# Mutating a nanobody against a STAS domain-containing protein

The target is a STAS domain-containing protein, possibly just one domain of it. Its site is mostly helical and mixes nonpolar side chains with charged and polar ones.

Target sequence: MTKVHSEHVDIVVSGTIKTIANAQTIKEAIRKTHEQHPDTIINLIIKDSFIITSSVIGYVIKSIEMDKIALHVNVGSEELYEMLEDMNLIDVMNVRKAYRCAKA

Starting nanobody (VHH) binder: QVQLQESGGGLVQPGGSLRLSCAASGFTLSELLMYWVRQAPEKGLEWVSVIILILDQAYYADSVKGRFTVSRDNAKNTLYLQMNSLKPEDAAQYYCAKKDWAGGRVVGLVRGQGTQVTVSS

Computed backbone of the complex, before any changes:
Amino acid sequence: MTKVHSEHVDIVVSGTIKTIANAQTIKEAIRKTHEQHPDTIINLIIKDSFIITSSVIGYVIKSIEMDKIALHVNVGSEELYEMLEDMNLIDVMNVRKAYRCAKA
Amino acid sequence: QVQLQESGGGLVQPGGSLRLSCAASGFTLSELLMYWVRQAPEKGLEWVSVIILILDQAYYADSVKGRFTVSRDNAKNTLYLQMNSLKPEDAAQYYCAKKDWAGGRVVGLVRGQGTQVTVSS
């Protein structure tokens, strides 16, 4: 019998990612979520930040490449997306643009 | 033509040190990711380290963290793995590698012939 896992888990990050504490919180969220849901896709949703620390970038890549975590990154900021694209990180970090409703 | 050549393996005592070299030709060490991997007899391939060249960062498997360190010399187009406090479980054929990407997916792996590390115990 074939069992299909179609569920995903979202980790939503609001505000600016710039401090060691911000980075540590994100890393711990990924780690704990994977422990609880090892067969489920984790979506890291970066709603607002126009920047990201290199330690978060590195941890995402390590999570995908070494820990084999099914992790996707959804980016709400065009500036952040363009920065990751300029660094050639879109493919290796599984980055995509988030769909957003228009806001006033 | 992309080629990788590992060297610097050998026989060491437990607790000893070795420095492996990965000489690259046909490209510069400006690729996004490089890897150190190892394979012991009758075991699968174990990822040892990922090196994120554009960020000048490296991450390590828990089994080697604190003992192994990656560095590079861009003038020599060479990546290094410094291995300290070697244990019998570190004995393996060691490779440096890069992935080939197309359309957002991995289409291949480029690695050299490897270099043997033996830890006498």

Structures and binding outcomes alike are computed here, not measured. Numbering runs sequentially along each chain, without an antibody scheme. All mutations are in the binder, and each candidate is made from and compared with the best design so far, the parent sequence.

## The CDR2 face and its neighbors

What does Q57E/W101Y do to the starting design?

Result: The predicted effect is negative. In the parent sequence, binder Q57 hydrogen-bonds to the backbone of target S54, while binder W101 rests on target D91 and V92. The candidate adds a charge and shrinks a ring, but it has no reliable pose, and neither mutation can be singled out.

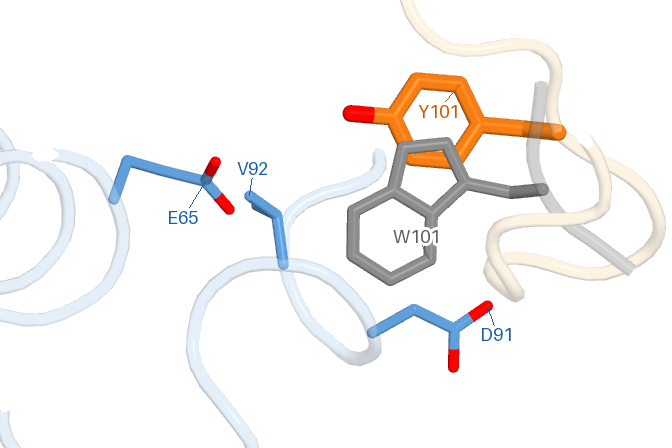
W101Y overlaid on the parent pose near target E65, D91 and V92, with the old side chain gray, the new orange and target residues blue. These views use one predicted model apiece and draw its polar contacts as dashes; a bond that most other predictions lack is treated as absent in the text.

How does I54L/L55V fare?

Result: It is far inferior by the score. Binder I54 and L55 originally meet target M87 and I57, respectively. Both replacements remain nonpolar, yet the candidate cannot be placed with confidence, suggesting that shape matters here.

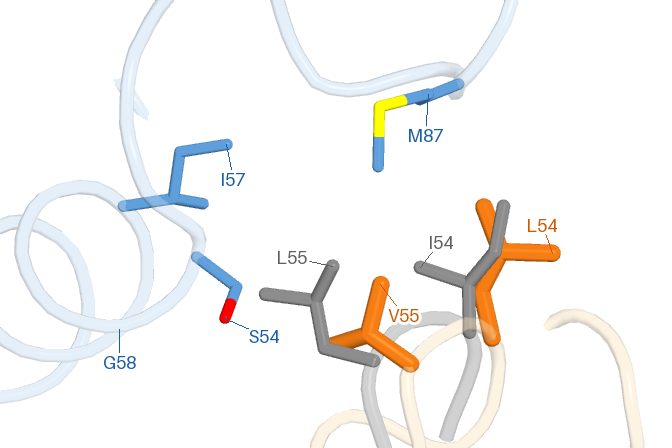
I54L/L55V overlaid on the parent pose near target S54, I57, G58 and M87.

What follows from V50M/I52W?

Result: The pair is expected to hurt badly. Binder V50 lies against target M66, and binder I52 against target G58 and I61. Larger side chains may crowd this helix, though no dependable pose is available to confirm it.

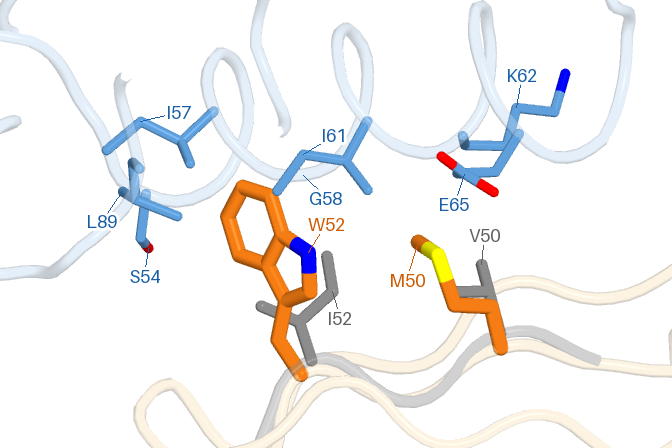
V50M/I52W on the parent pose, with target S54, I57, G58, I61, K62, E65 and L89.

How does L33K/I54W compare?

Result: The predicted effect is strongly negative. Binder L33 sits among target I61, E65 and V92, and binder I54 touches target M87. The candidate's placement is uncertain; a partly buried lysine, an oversized tryptophan or both could be responsible.

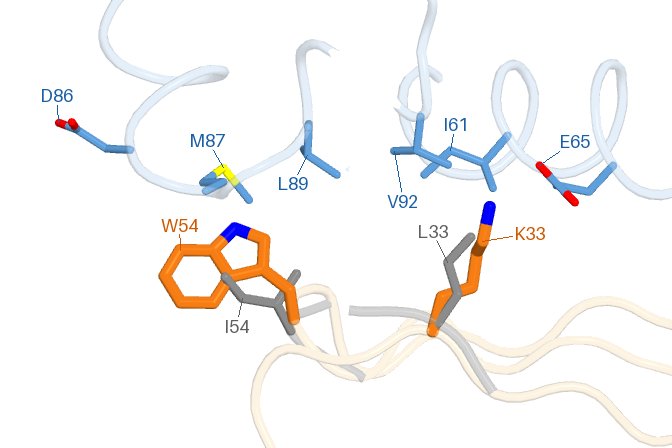
L33K/I54W on the parent pose, with target I61, E65, D86, M87, L89 and V92.

What about L32V/Q57E?

Result: This candidate is inferior by the score. It shortens binder L32, which contacts target L89 and V92, and charges the side chain that bonded to target S54. No trustworthy pose emerges. Both candidates with Q57E fall behind, but neither isolates it.

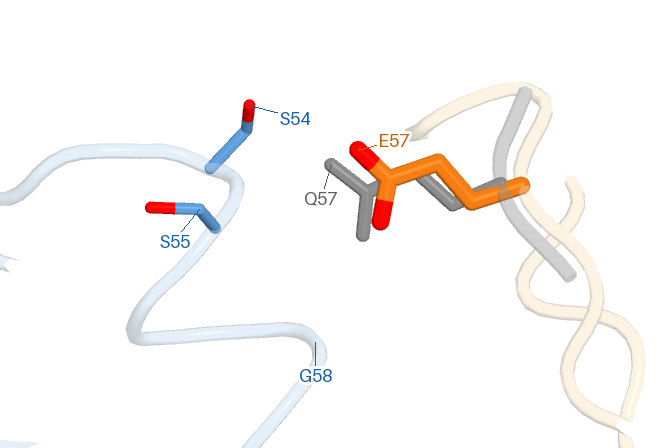
Q57E beside target S54, S55 and G58.

What does I54V do alone?

Result: It is expected to hurt. Valine trims a carbon from the binder side chain touching target M87. That may loosen the packing in this background, but the new pose is too uncertain to tell.

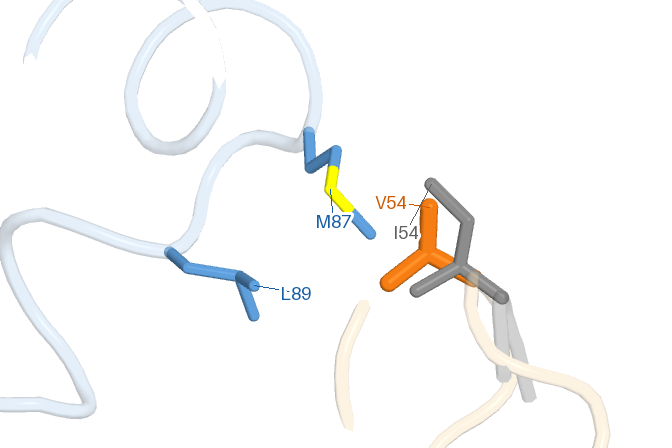
I54V beside target M87 and L89.

## Around target S54 and the M87 region

How does E31K/Q57I fare?

Result: The predicted effect is positive, and this becomes the parent sequence. Binder E31 had no stable partner, whereas K31 hydrogen-bonds to the backbone of target D86 and makes a backbone hydrogen bond with target N88. Binder position 57 trades its hydrogen bond for packing against target S54. Either mutation, or both, may supply the gain.

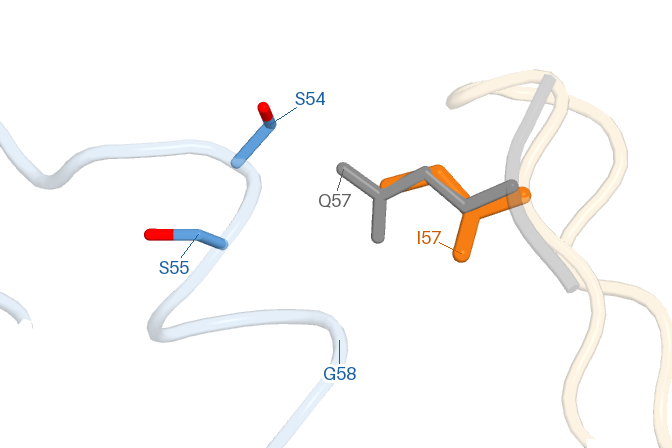
Q57I beside target S54, S55 and G58.

What does I54V do in this background?

Result: It is superior by the score and is carried forward. Binder V54 touches target L89 as well as M87. Binder K31 also settles against target M87, while binder L55 leaves it. The same mutation hurt earlier, so E31K/Q57I may have shifted the fit to suit a smaller residue.

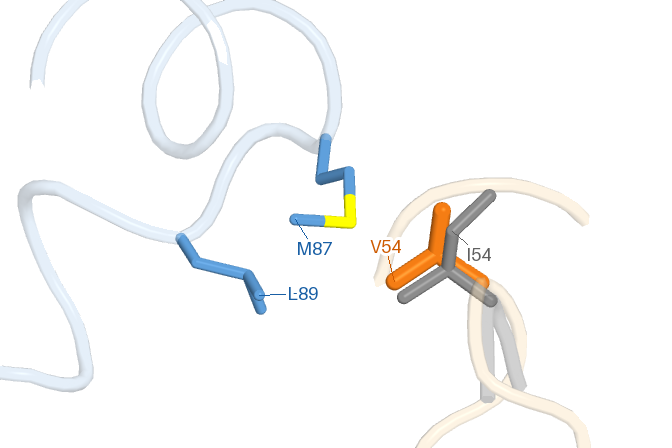
I54V with target M87 and L89.

How does V50G/V54I compare?

Result: It is expected to hurt greatly. Binder G50, lacking a side chain, only grazes target M66, and binder I54 keeps target M87 but loses L89. Binder K31 gives up its contacts with target M87 and N88. New contacts, including binder Y59 with target I61 and E65, apparently fail to compensate.

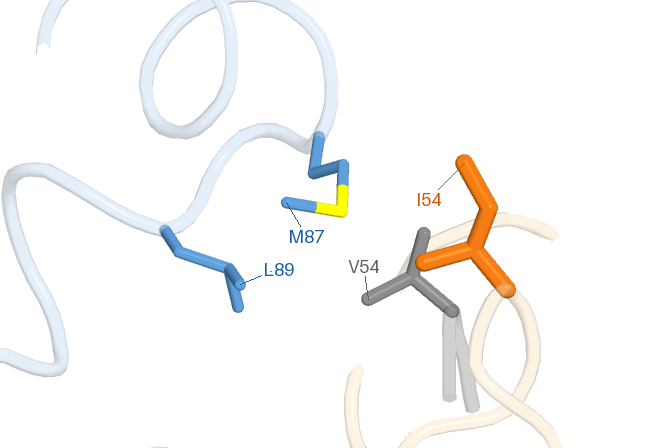
V54I beside target M87 and L89.

What follows from K31G/G104I?

Result: The candidate is far inferior by the score. Glycine removes the side chain of binder K31, which engaged target D86, M87 and N88, while isoleucine adds bulk where binder G104 skimmed target D91. No reliable pose is found, and the two effects cannot be separated.

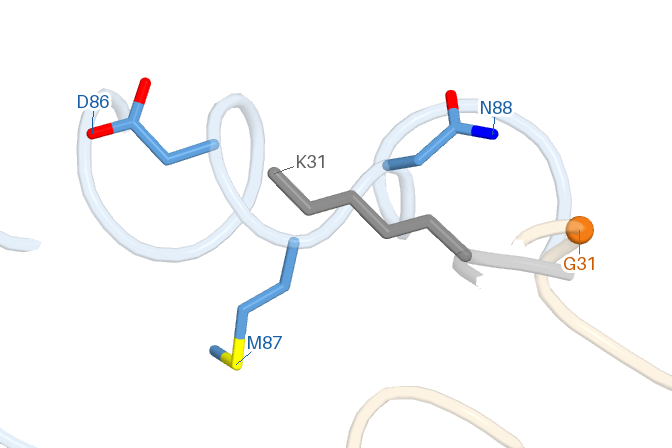
K31G overlaid on the parent pose near target D86, M87 and N88.

And K31L alone?

Result: Its predicted effect is strongly negative. The candidate has no well-defined placement. Leucine might preserve packing against target M87, but its side chain cannot donate a hydrogen bond to the target D86 backbone. This parent sequence seems to need lysine's reach or charged tip.

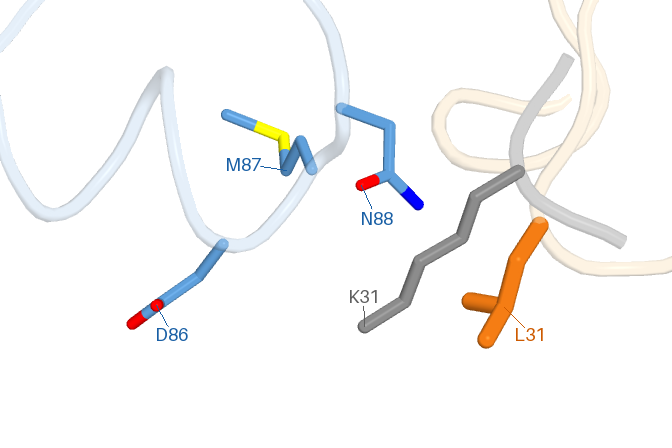
K31L beside target D86, M87 and N88.

## CDR3 and the surface around target E65 and V92

What does L33V/W101Y do?

Result: It is expected to help, and both mutations enter the parent sequence. Binder V33 retains target V92, while binder Y101 keeps target D91 but releases V92. Binder framework residue W47 now meets target K68, and binder V50 gains target E65, although binder K31 loses its contacts with target D86, M87 and N88. The smaller pair may let the nanobody settle differently; neither earns the credit alone.

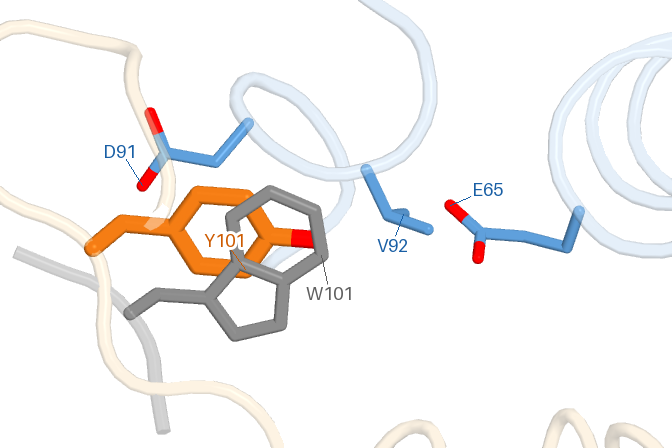
W101Y beside target E65, D91 and V92.

How does A102R/G108E fare?

Result: The predicted effect is about neutral, so the parent sequence stays. Neither binder position holds a lasting target contact before or after, which may explain why charges are tolerated. Binder Y101 picks up target V92 without evident benefit.

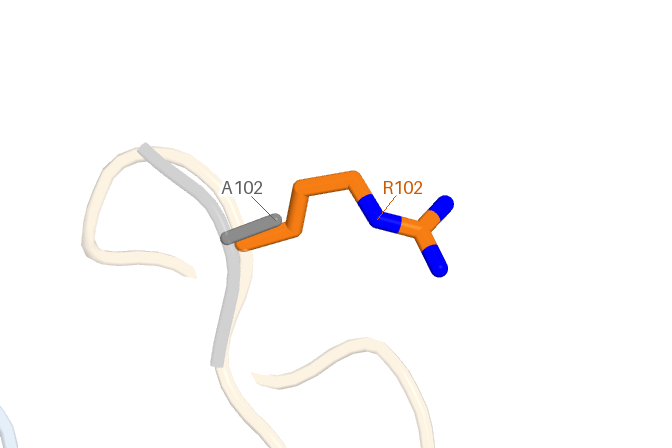
A102R, with no target residue close enough to draw.

What about R105K?

Result: It is roughly level by the score and is not kept. The positive charge is conserved, and neither side chain steadily engages the target. Binder W47 loses target K68, suggesting that this contact contributes little.

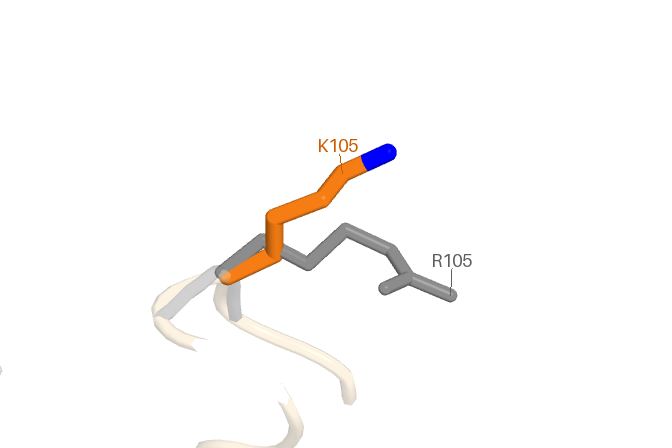
R105K, with no target residue within drawing range.

How does L55I/K99N compare?

Result: The pair is expected to hurt severely. Binder I55 keeps leucine's contacts with target S54 and I57. However, the salt bridge from binder K99 to target E65 disappears, as the shorter, neutral asparagine hardly reaches it. Binder V50 also loses target E65, despite gains elsewhere such as binder V33 against target I61. The lost charge pair is the likeliest cause, though K99N is not tested alone.

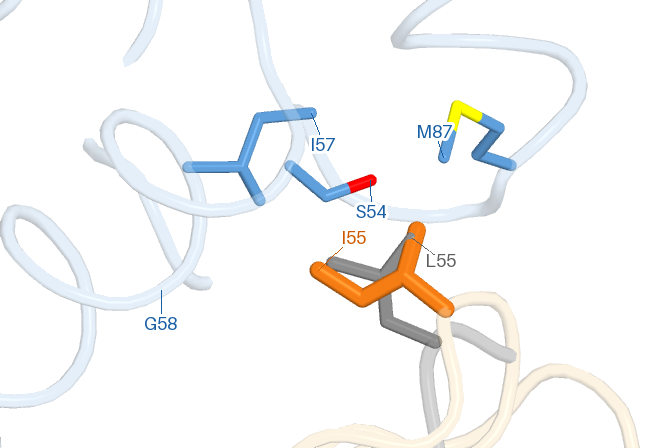
L55I beside target S54, I57, G58 and M87.

What follows from A102R/V107I?

Result: Little change is predicted, and the parent sequence stands. Both binder positions remain without a consistent target partner. Binder W47 again parts from target K68 at no clear cost.

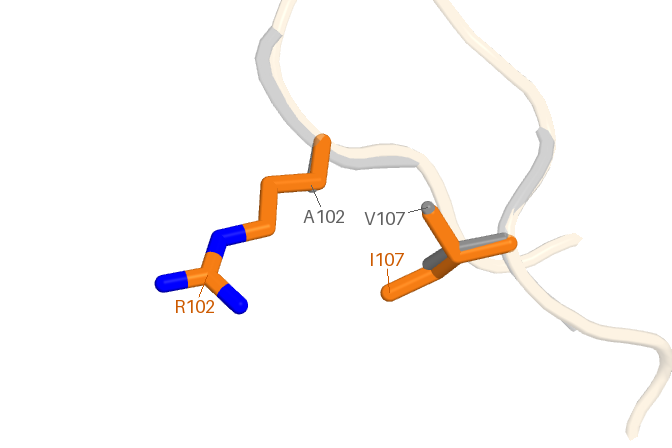
A102R/V107I, with no target residue near enough to show.

## The interface as a whole

The best design carries E31K/L33V/I54V/Q57I/W101Y. It is far superior to the start by the score, and its interface is predicted with confidence.

Final sequence: QVQLQESGGGLVQPGGSLRLSCAASGFTLSKLVMYWVRQAPEKGLEWVSVIILVLDIAYYADSVKGRFTVSRDNAKNTLYLQMNSLKPEDAAQYYCAKKDYAGGRVVGLVRGQGTQVTVSS

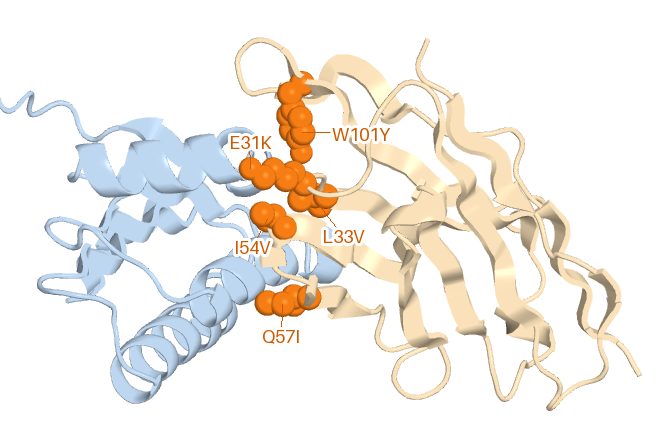
The final complex, with the target pale blue, the binder pale orange and side chains that differ from the start as orange spheres.

The predictions favor polar partners for target E65: a salt bridge from binder K99 and a hydrogen bond from binder Y35. Around these they favor modestly sized aliphatic residues, with binder V33 on target V92, binder V50 on target E65 and M66, binder I52 on target I61, binder V54 on target M87 and L89, and binder L55 on target S54 and I57. Tyrosines extend the surface, binder Y59 covering target G58 and K62, and binder Y101 meeting target D91.

They disfavor candidates that put tryptophan at binder position 52 or 54, lysine at 33, glycine at 50, glutamate at 57 or asparagine at 99, although each is seen only alongside another mutation. The mutations tried at binder positions 102, 105, 107 and 108 make little difference.

These preferences depend on context. Binder V54 is favored only after E31K/Q57I, and binder K31 is costly to replace while it engages the target, yet those contacts are absent from the final model.